# Designing a minibinder against a SnoaL-like domain-containing protein

The target was a SnoaL-like domain-containing protein from bacteria.

Target sequence: MRILSIDVSDEEIKNMVIEWNELLAVEKYEEALSMFSSDNLEAEWTPDLLEQAVYGYGVIGYTREEIKEMFGPEEYKITSIFDNKEKDKIINSIEVSRDLNFKDENVIGMVHYDCIPLNGELSDLTARFHIKKIDEKNITLKFLDLHVM

Starting binder, a minibinder: LPKKITELRMQAQYYRDLVNAYEAGEANGGEDVDFGEVLHEIQRIVRKMSKKFNDPDYVNSLPEKDLEELRELYDLFEYLKGKLEEILS

The predicted pose of the binder on its target:
């Protein structure tokens, strides 16, 4: 789990999400999950479940055959931002929202990462993260899910 | 495009079910659901869809049937946004 200062810049948060993408681009699902808080998750993410979520275009709980029926025979993998000719669009799609007042007072913001590159092309897949306050000086990110936006 | 429409419809139905359950006084009427977070997500969806509808190249690239479905989904998200704003007022 990576710990950031509460005064961290949006750019540093975006860089953390970029690193997450690059780990997934080389299929290091466990390392990608270890970057983030897993505390108090109702659904525990595993490397296999994250790979399933990517393969299923954000949909989990279905067999590979069912996913192929829904989305066709293509197998989806996250690919490198830096190998993509539209890398600037992908990087600019990472949106940091702060000063949010949700019911959980420790959730002080969100990160949305749209246009996730799948199989070398931009997609409608979005990753969502909470920005969680650990204490008065420190925050972490918590990976929530993948879904279409 | 069919993948996007399918996923947006699933999201819209999920949010509609949350609002309907709240209005009916059911168990998920705010205890386990953060409607502030839900509103924030719907606001993002509405903003991004509005941007795309204002892009003539995007609009002209779509079959009319798909554009109609997307517009119906947009209207549903706008409706749900209004309901959530009432819930949180």
């Amino acid at each position: 789990m990576r710990i950031l200062s509460i005064d961290v810049s949006d750019e540093e948060i975006k860089n953390m999400v970029i690193e997450w993408n690059e780990l997934l681009a080389v299929e290091k699902y466990e390392e990608a999950l270890s970057m983030f808080s897993s505390d108090n998750l109702e659904a525990e993410w595993t490397p296999d479940l994250l790979e399933q979520a990517v393969y299923g275009y954000g949909v989990i709980g279905y067999t590979r055959e069912e996913i192929k029926e829904m989305f066709g025979p293509e197998e989806y993998k996250i690919t490198s931002i830096f190998d993509n000719k539209e890398k600037d669009k992908i990087i600019n799609s990472i949106e940091v929202s702060r000063d949010l007042n949700f019911k959980d007072e420790n959730v002080i913001g969100m990160v949305h990462y749209d246009c996730i590159p799948l199989n070398g092309e931009l997609s409608d897949l979005t990753a969502r993260f909470h920005i969680k306050k650990i204490d008065e000086k420190n925050i972490t990110l918590k990976f929530l899910d993948l879904h279409v936006m | 495009l069919p993948k996007k429409i399918t996923e947006l419809r699933m999201q819209a139905q999920y949010y509609r079910d949350l609002v309907n359950a709240y209005e009916a006084g059911e168990a998920n009427g705010g205890e386990d659901v953060d409607f502030g977070e839900v509103l924030h997500e719907i606001q993002r969806i509405v903003r991004k869809m509005s941007k795309k509808f204002n892009d003539p190249d995007y609009v002209n690239s779509l079959p009319e049937k798909d554009l109609e479905e997307l517009r119906e989904l947009y209207d549903l998200f706008e409706y749900l946004k209004g309901k959530l704003e009432e819930i949180l007022s």

All the structures were predicted, and each verdict on binding was computed from the interfaces in them, not measured.

## The loop before helix 2, and the helix itself

Step 1 combined p.Asp34Glu + p.Glu37Arg + p.Arg44Asn. The set was predicted to impair binding severely, so the starting design stayed the running best. There, the binder's Asp34, in the loop before helix 2, lay against the target's Phe102 and Lys103, and its side chain hydrogen-bonded to the backbone of Lys103. Glu37, early in helix 2, touched Phe102 and hydrogen-bonded to His130. Arg44, farther along, formed salt bridges with the target's Glu95 and Asp114 and rested on His112 and Met149. With the edits in place, the model gave no placement firm enough to read new contacts from. One likely factor was charge, since asparagine cannot form arginine's salt bridges, but three edits had arrived together.

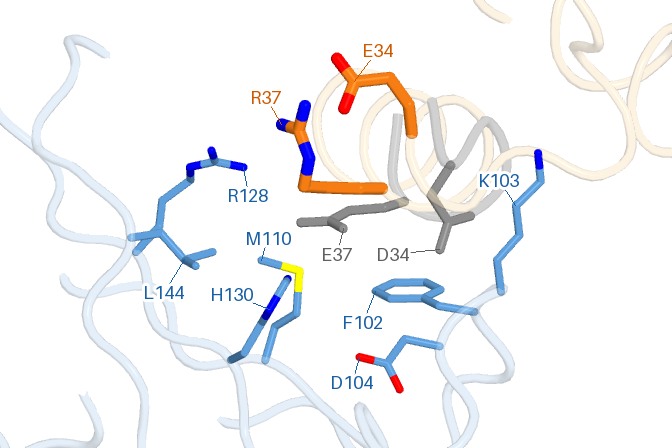
Close-up of p.Glu37Arg and p.Asp34Glu, the variant laid onto the earlier design's pose, with old side chains gray, new ones orange, and target residues including Phe102, Lys103, Arg128 and His130 blue. Dashes in these pictures mark polar contacts in a single prediction; the discussion ignores those that don't recur across predictions.

Step 2 was p.Asp34Glu + p.Glu37Arg, this time with Arg44 left alone. It was predicted to impair binding, though less than step 1 had, and the running best did not change. The same loop and helix contacts with the target's Phe102, Lys103 and His130 were at stake, and again no trustworthy placement emerged. The smaller drop suggested that losing Arg44 had done harm of its own in step 1. At position 37, an acid had become a base, a reversal that may have suited the surroundings of His130 poorly.

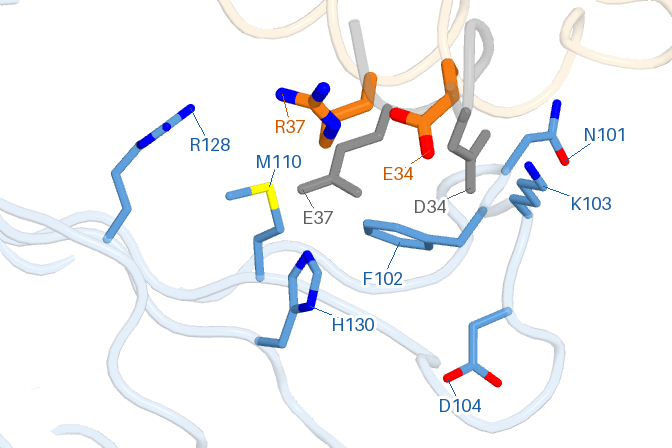
Close-up of p.Glu37Arg and p.Asp34Glu, with the target's Phe102, Lys103, Asp104 and His130 among the residues drawn.

Step 3 paired p.Lys3Ala + p.Glu37Asp, one edit near the start of helix 1 and one in helix 2. Binding was predicted to be impaired, and the pair was set aside. In the running best, the binder's Lys3 lay along the target's Tyr57, Phe71 and Tyr76, with hydrogen bonds to Tyr76 and to the backbone of Phe71. Alanine is too short and too plain to replace those. Aspartate kept Glu37's charge but was shorter, which may have strained the reach to His130. The variant's pose was too uncertain to show which loss mattered more.

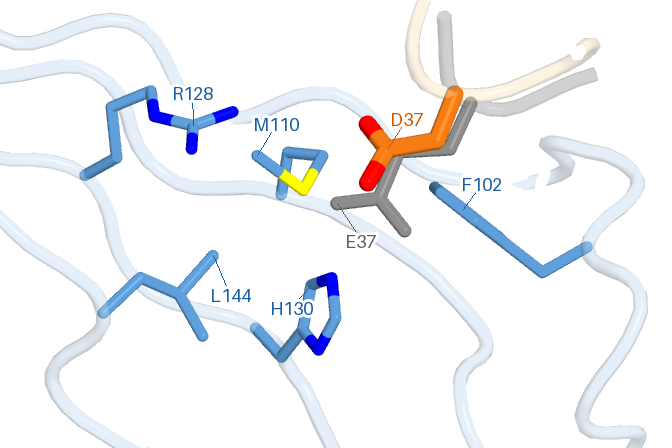
Close-up of p.Glu37Asp, with the target's Phe102, Met110, Arg128, His130 and Leu144.

In step 4 the edits were p.Asp34Glu + p.Arg47Thr. They were predicted to leave binding about where it was, and the running best was kept. Glu34 still lay against the target's Phe102 and Lys103, and its side chain hydrogen-bonded to the backbones of Lys103 and Asp104. In helix 2, Arg47 had held a salt bridge with the target's Glu95; Thr47 made no lasting contact. Elsewhere, His40 gained a hydrogen bond to Ser97 but left Phe102, and Lys3 left Tyr76. Glutamate probably served at position 34 because it kept the acidic group. That shifted suspicion for step 2 toward p.Glu37Arg.

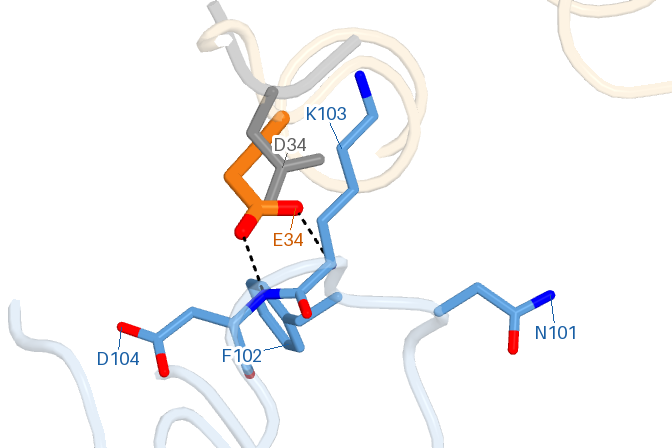
Close-up of p.Asp34Glu, with the target's Asn101, Phe102, Lys103 and Asp104.

Step 5 brought p.Glu7Gln + p.Glu37Gln. Predicted binding was essentially unchanged, and the running best stayed in place. On helix 1, Glu7 had touched the target's Val148; Gln7 kept that contact and added a hydrogen bond to the backbone of Tyr57. On helix 2, Gln37 kept both Phe102 and the hydrogen bond to His130, and also reached Met110. The binder's Met49 newly met Met149. Glutamine matches glutamate in length and can still hydrogen-bond, so a negative charge at 37 seemed less important than reach and polarity.

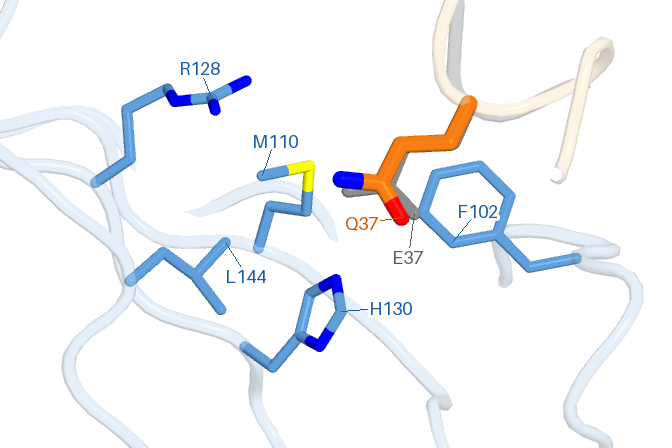
Close-up of p.Glu37Gln, with the target's Phe102, Met110, Arg128, His130 and Leu144.

Step 6 was p.Asp34Gln + p.His40Ile. It was predicted to impair binding, and the design was not carried forward. Asp34 had its usual hold on the target's Lys103, while His40, in helix 2, had rested on Leu100 and Phe102. The new pose could not be trusted, so neither replacement's contacts were known. Gln34 lacked the acid's charge and Ile40 lacked histidine's ring; either loss could have contributed.

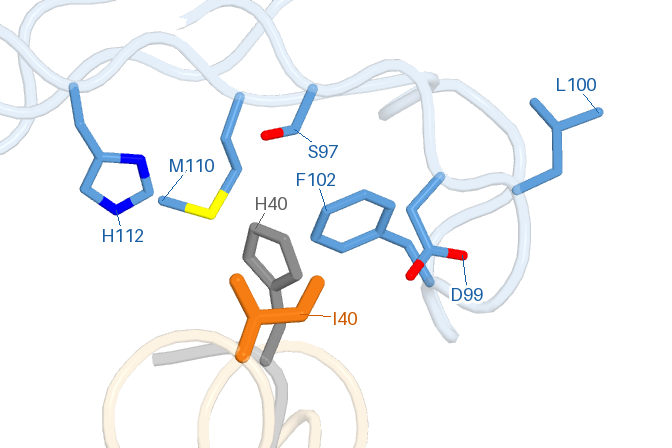
Close-up of p.His40Ile, with the target's Ser97, Asp99, Leu100, Phe102, Met110 and His112.

Step 7 set three valines, p.Asp34Val + p.His40Val + p.Arg44Val. Binding was predicted to be impaired severely, and the running best stood. The edits removed the acid facing the target's Lys103, the ring beside Leu100 and Phe102, and the arginine bridging Glu95 and Asp114. No reliable pose came back. Valine can form neither salt bridges nor side-chain hydrogen bonds, which plausibly hurt at 34 and 44, although the separate costs could not be divided.

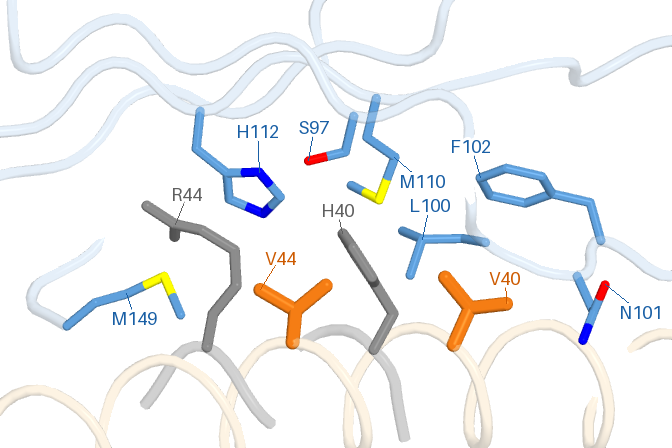
Close-up of p.Arg44Val and p.His40Val, with target residues including Leu100, Phe102, His112 and Met149.

Step 8 joined p.Gly30Glu + p.Gly36Val + p.Glu37His. The prediction was impaired binding, so nothing was adopted. This time the pose was readable. Gly30, in the loop, had used its own backbone to hydrogen-bond with the target's Lys103, and Glu30 made no steady contact. Gly36 had only grazed Phe102; Val36 settled against Asn101. His37 kept Phe102 and gained Met110, but lost the hydrogen bond to His130. Lys3 also lost Tyr76, and His40 lost Phe102. The new nonpolar contacts apparently did not repay the lost polar ones.

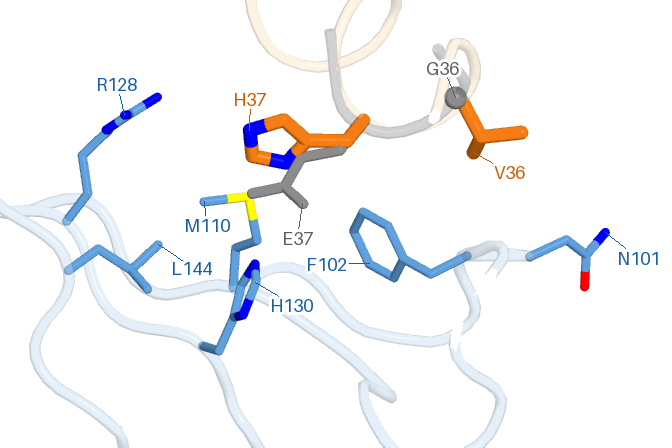
Close-up of p.Glu37His and p.Gly36Val, with the target's Asn101, Phe102, Met110, Arg128, His130 and Leu144.

## Midway along helix 2

Step 9 was p.Ile45Gln + p.Lys48Met. It was predicted to improve binding greatly and became the running best. Ile45 had packed against Met149, the target's last residue, and Gln45 still did. Lys48 had formed a salt bridge with the target's Asp114, which Met48 only brushed. On helix 1, Glu7 gained Val59, Leu8 gained Val148, and Gln11 gained a hydrogen bond to His147. These modest changes did not explain so large a gain, especially with a salt bridge given up, and the two edits were never separated.

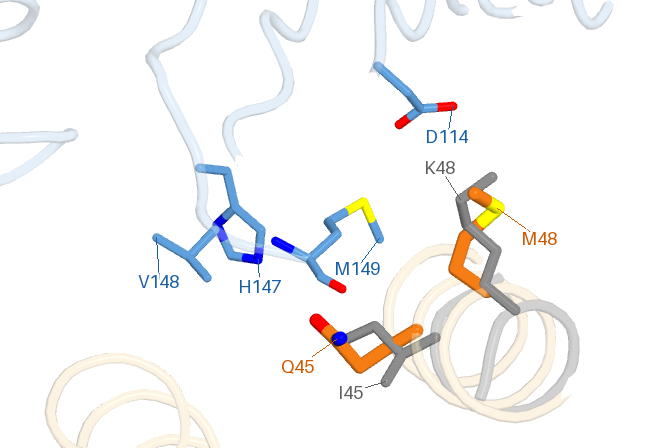
Close-up of p.Ile45Gln and p.Lys48Met, with the target's Asp114, His147, Val148 and Met149.

Step 10 built on that design with p.His40Phe + p.Gln43Lys + p.Leu62Phe. It was predicted to improve binding, and all three edits were carried forward. Phe40 kept the target's Leu100 and Phe102 and spread onto Met110 and His112. Positions 43 and 62 had no steady target contact before or after. On helix 1, Lys3 gained Gly56, Lys4 gained Tyr57 and Glu7 gained Gly58. A large, nonpolar aromatic ring probably suited the patch around Phe102; isoleucine and valine, tried here earlier in other sets, were nonpolar but had no ring.

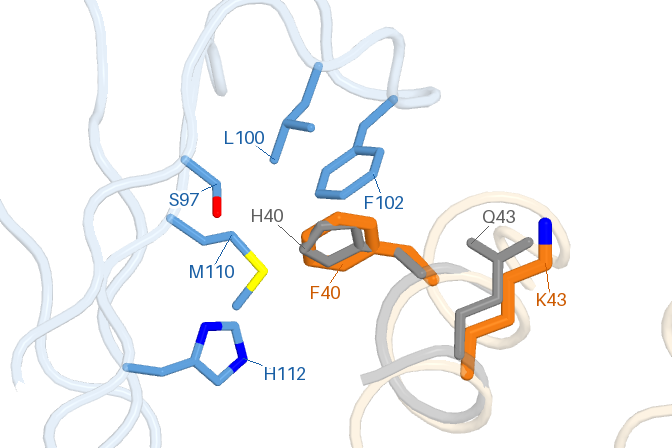
Close-up of p.His40Phe and p.Gln43Lys, with the target's Ser97, Leu100, Phe102, Met110 and His112.

## Helix 1 and helix 2 together

Step 11 tried p.Lys4Glu + p.Leu8Ala + p.Glu41Ala. Binding was predicted to be impaired severely, and the step 10 design remained the running best. Lys4, on helix 1, had held a salt bridge with the target's Asp124 and touched Tyr57 and Val148. Leu8 had packed on Val148. Glu41, on helix 2, had bridged to Arg128, hydrogen-bonded to His112 and rested on Met110. The variant had no dependable pose. Glutamate at position 4 would have set one negative charge near another, a plausible source of trouble, though not an isolated one.

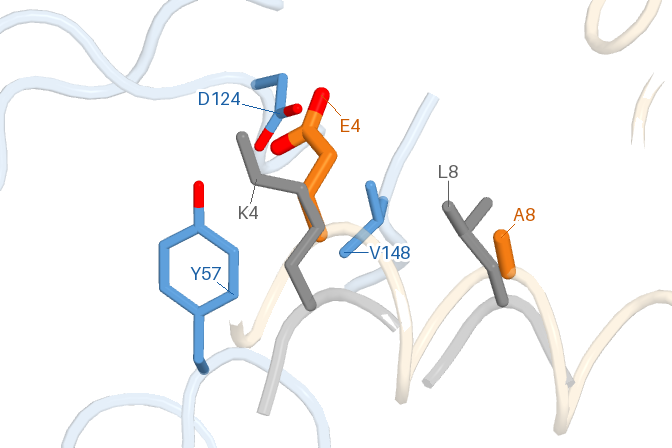
Close-up of p.Lys4Glu and p.Leu8Ala, the variant laid onto the earlier design's pose, with the target's Tyr57, Asp124 and Val148.

Step 12 was p.Glu37Arg + p.Arg47Lys. It, too, was predicted to impair binding severely, and the running best was untouched. Glu37 had lain on the target's Phe102 and hydrogen-bonded to His130, while Arg47 had bridged to Glu95. Once more the pose was too uncertain for new contacts to be read. Lysine at 47 kept the positive charge, so the reversed charge at 37 looked the likelier culprit, in line with step 2.

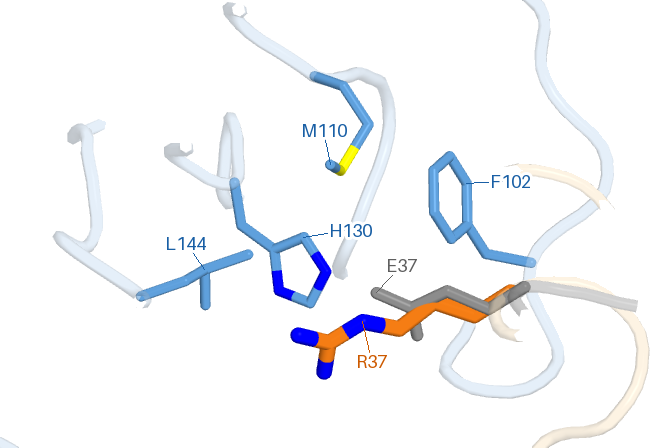
Close-up of p.Glu37Arg, with the target's Phe102, Met110, His130 and Leu144.

## Helix 1 at the target's C-terminal end

Step 13 combined p.Leu8Tyr + p.Gln11Asn. The pair was predicted to improve binding and became the running best. Leu8 had touched only Val148; Tyr8 kept it, added Met149, and both packed on and hydrogen-bonded to Asp124. Asn11 kept its side chain's hydrogen bond to the backbone of Val148 but gave up His147. Gln45 gained a hydrogen bond to the backbone of Met149, and the binder's Tyr58, in helix 3, gained one to Asp124. A few helix 1 contacts were lost: Lys3 with Gly56, Lys4 with Val148 and Glu7 with Gly58. Tyrosine, both aromatic and polar, probably suited a spot where an acid sat beside nonpolar residues.

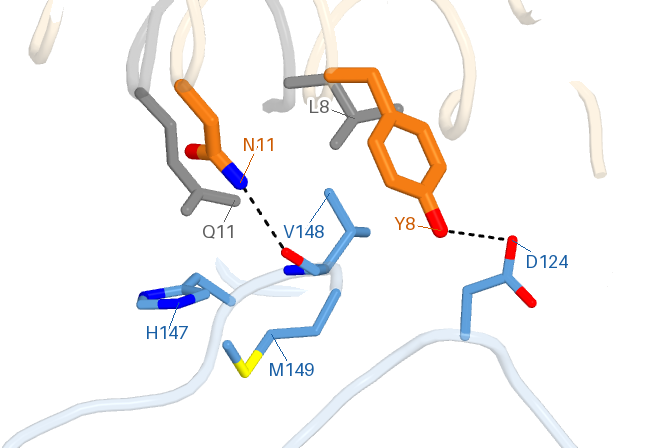
Close-up of p.Leu8Tyr and p.Gln11Asn, with the target's Asp124, His147, Val148 and Met149.

Step 14 was p.Glu7Phe + p.Tyr8Asn. It was predicted to impair binding, and the step 13 design stayed in front. Phe7 kept the target's Tyr57, Val59 and Val148 and added Phe71. Asn8 lost the hydrogen bond to Asp124 and merely grazed Met149. Nearby, Leu1 and Pro2 found new contacts, but Lys3 lost Phe71, Tyr76 and its hydrogen bond to the backbone of Glu74. Asparagine's small side chain probably could not cover what tyrosine had, although Phe7 may have shared the blame.

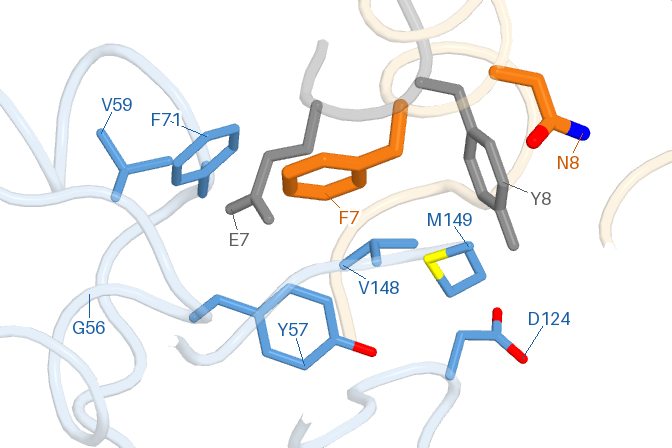
Close-up of p.Glu7Phe and p.Tyr8Asn, with target residues including Tyr57, Phe71, Asp124, Val148 and Met149.

## The loop, helix 2 and the start of helix 1

In step 15 the edits were p.Glu31Ser + p.Glu41Ala. Predicted binding held about level, and the running best was retained. Glu31, in the loop, had barely met the target's Lys103; Ser31 hydrogen-bonded to it through its own backbone. Ala41 gave up the salt bridge with Arg128 and the hydrogen bond to His112, keeping only a faint touch on Arg128 and Met149. The small gain at 31 may have offset the loss at 41, or Glu41 may have mattered less than its contacts implied.

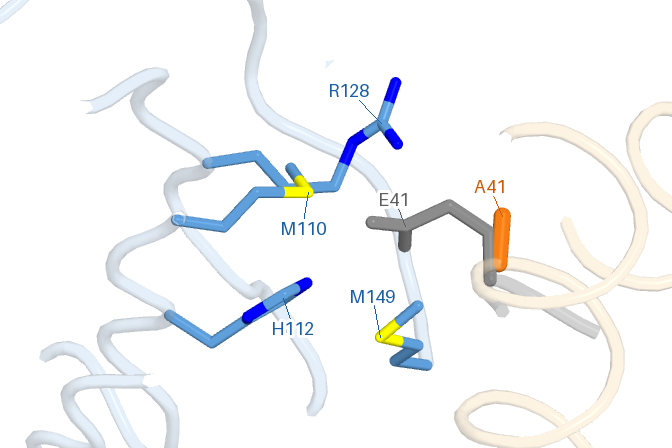
Close-up of p.Glu41Ala, with the target's Met110, His112, Arg128 and Met149.

Step 16 was p.Lys3Glu + p.Glu41Leu + p.Met48Lys. It was predicted to impair binding severely and was not adopted. Lys3 had touched the target's Phe71 and Tyr76 and hydrogen-bonded to the backbone of Glu74. Glu41 had its polar links to His112 and Arg128, and Met48 by then packed on Met149. No credible pose survived. Two charges were removed or reversed and a nonpolar contact was replaced by a charged residue, so the harm could not be pinned on one edit.

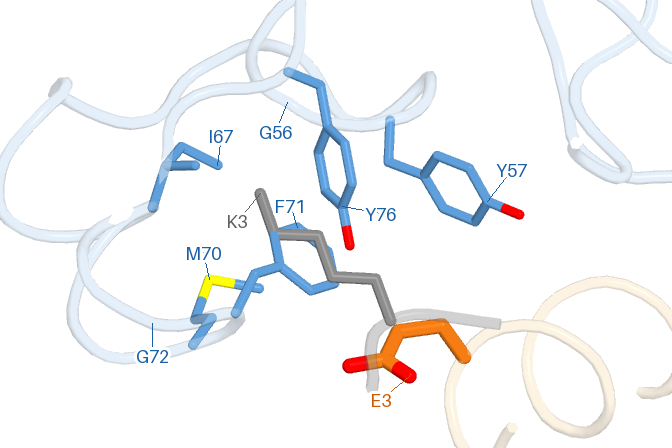
Close-up of p.Lys3Glu, with target residues including Tyr57, Phe71, Gly72 and Tyr76.

## What this target wants from a binder

The overall best was the step 13 design, predicted to bind far better than the starting one.

Final binder sequence: LPKKITEYRMNAQYYRDLVNAYEAGEANGGEDVDFGEVLFEIKRQVRMMSKKFNDPDYVNSFPEKDLEELRELYDLFEYLKGKLEEILS

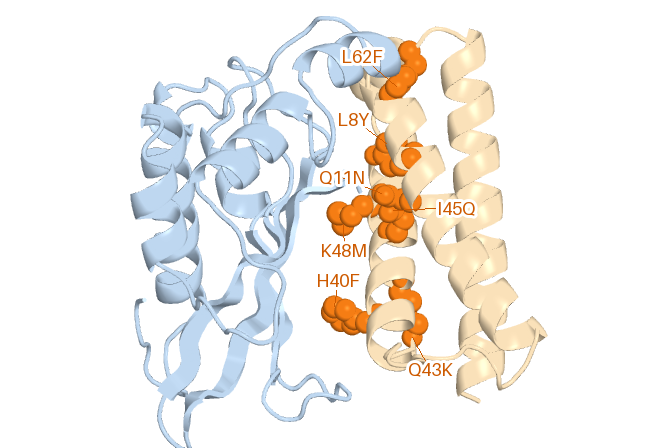
The whole final complex, with the target pale blue, the binder pale orange, and the side chains that differ from the start shown as orange spheres.

On helix 1, the predictions favored a lysine at 3, near the target's Phe71 and Tyr76, and a lysine at 4 facing Asp124, though both were tested only alongside other edits. Position 8 favored tyrosine over leucine or asparagine, again within sets. Asparagine at 11 was compatible with the best design.

In the loop, an acid at 34 was favored for the target's Lys103: glutamate was tolerated, while sets with glutamine or valine did worse. On helix 2, position 37 favored glutamate or glutamine, which could reach His130; arginine was the one to avoid, having failed in every set that held it. Position 40 favored a phenylalanine against Leu100 and Phe102. Arginine at 44 was worth keeping for Glu95 and Asp114, and glutamine at 45 with methionine at 48 suited the region near Met149, as a pair.

Not every salt bridge earned its place. Those from 41 and 47 were each lost in a step with little predicted change, so the contacts alone did not settle their value. The broad advice the predictions favored was to match the target's acids with bases, keep polar reach toward His130 and Lys103, and offer aromatic rings where nonpolar residues gathered.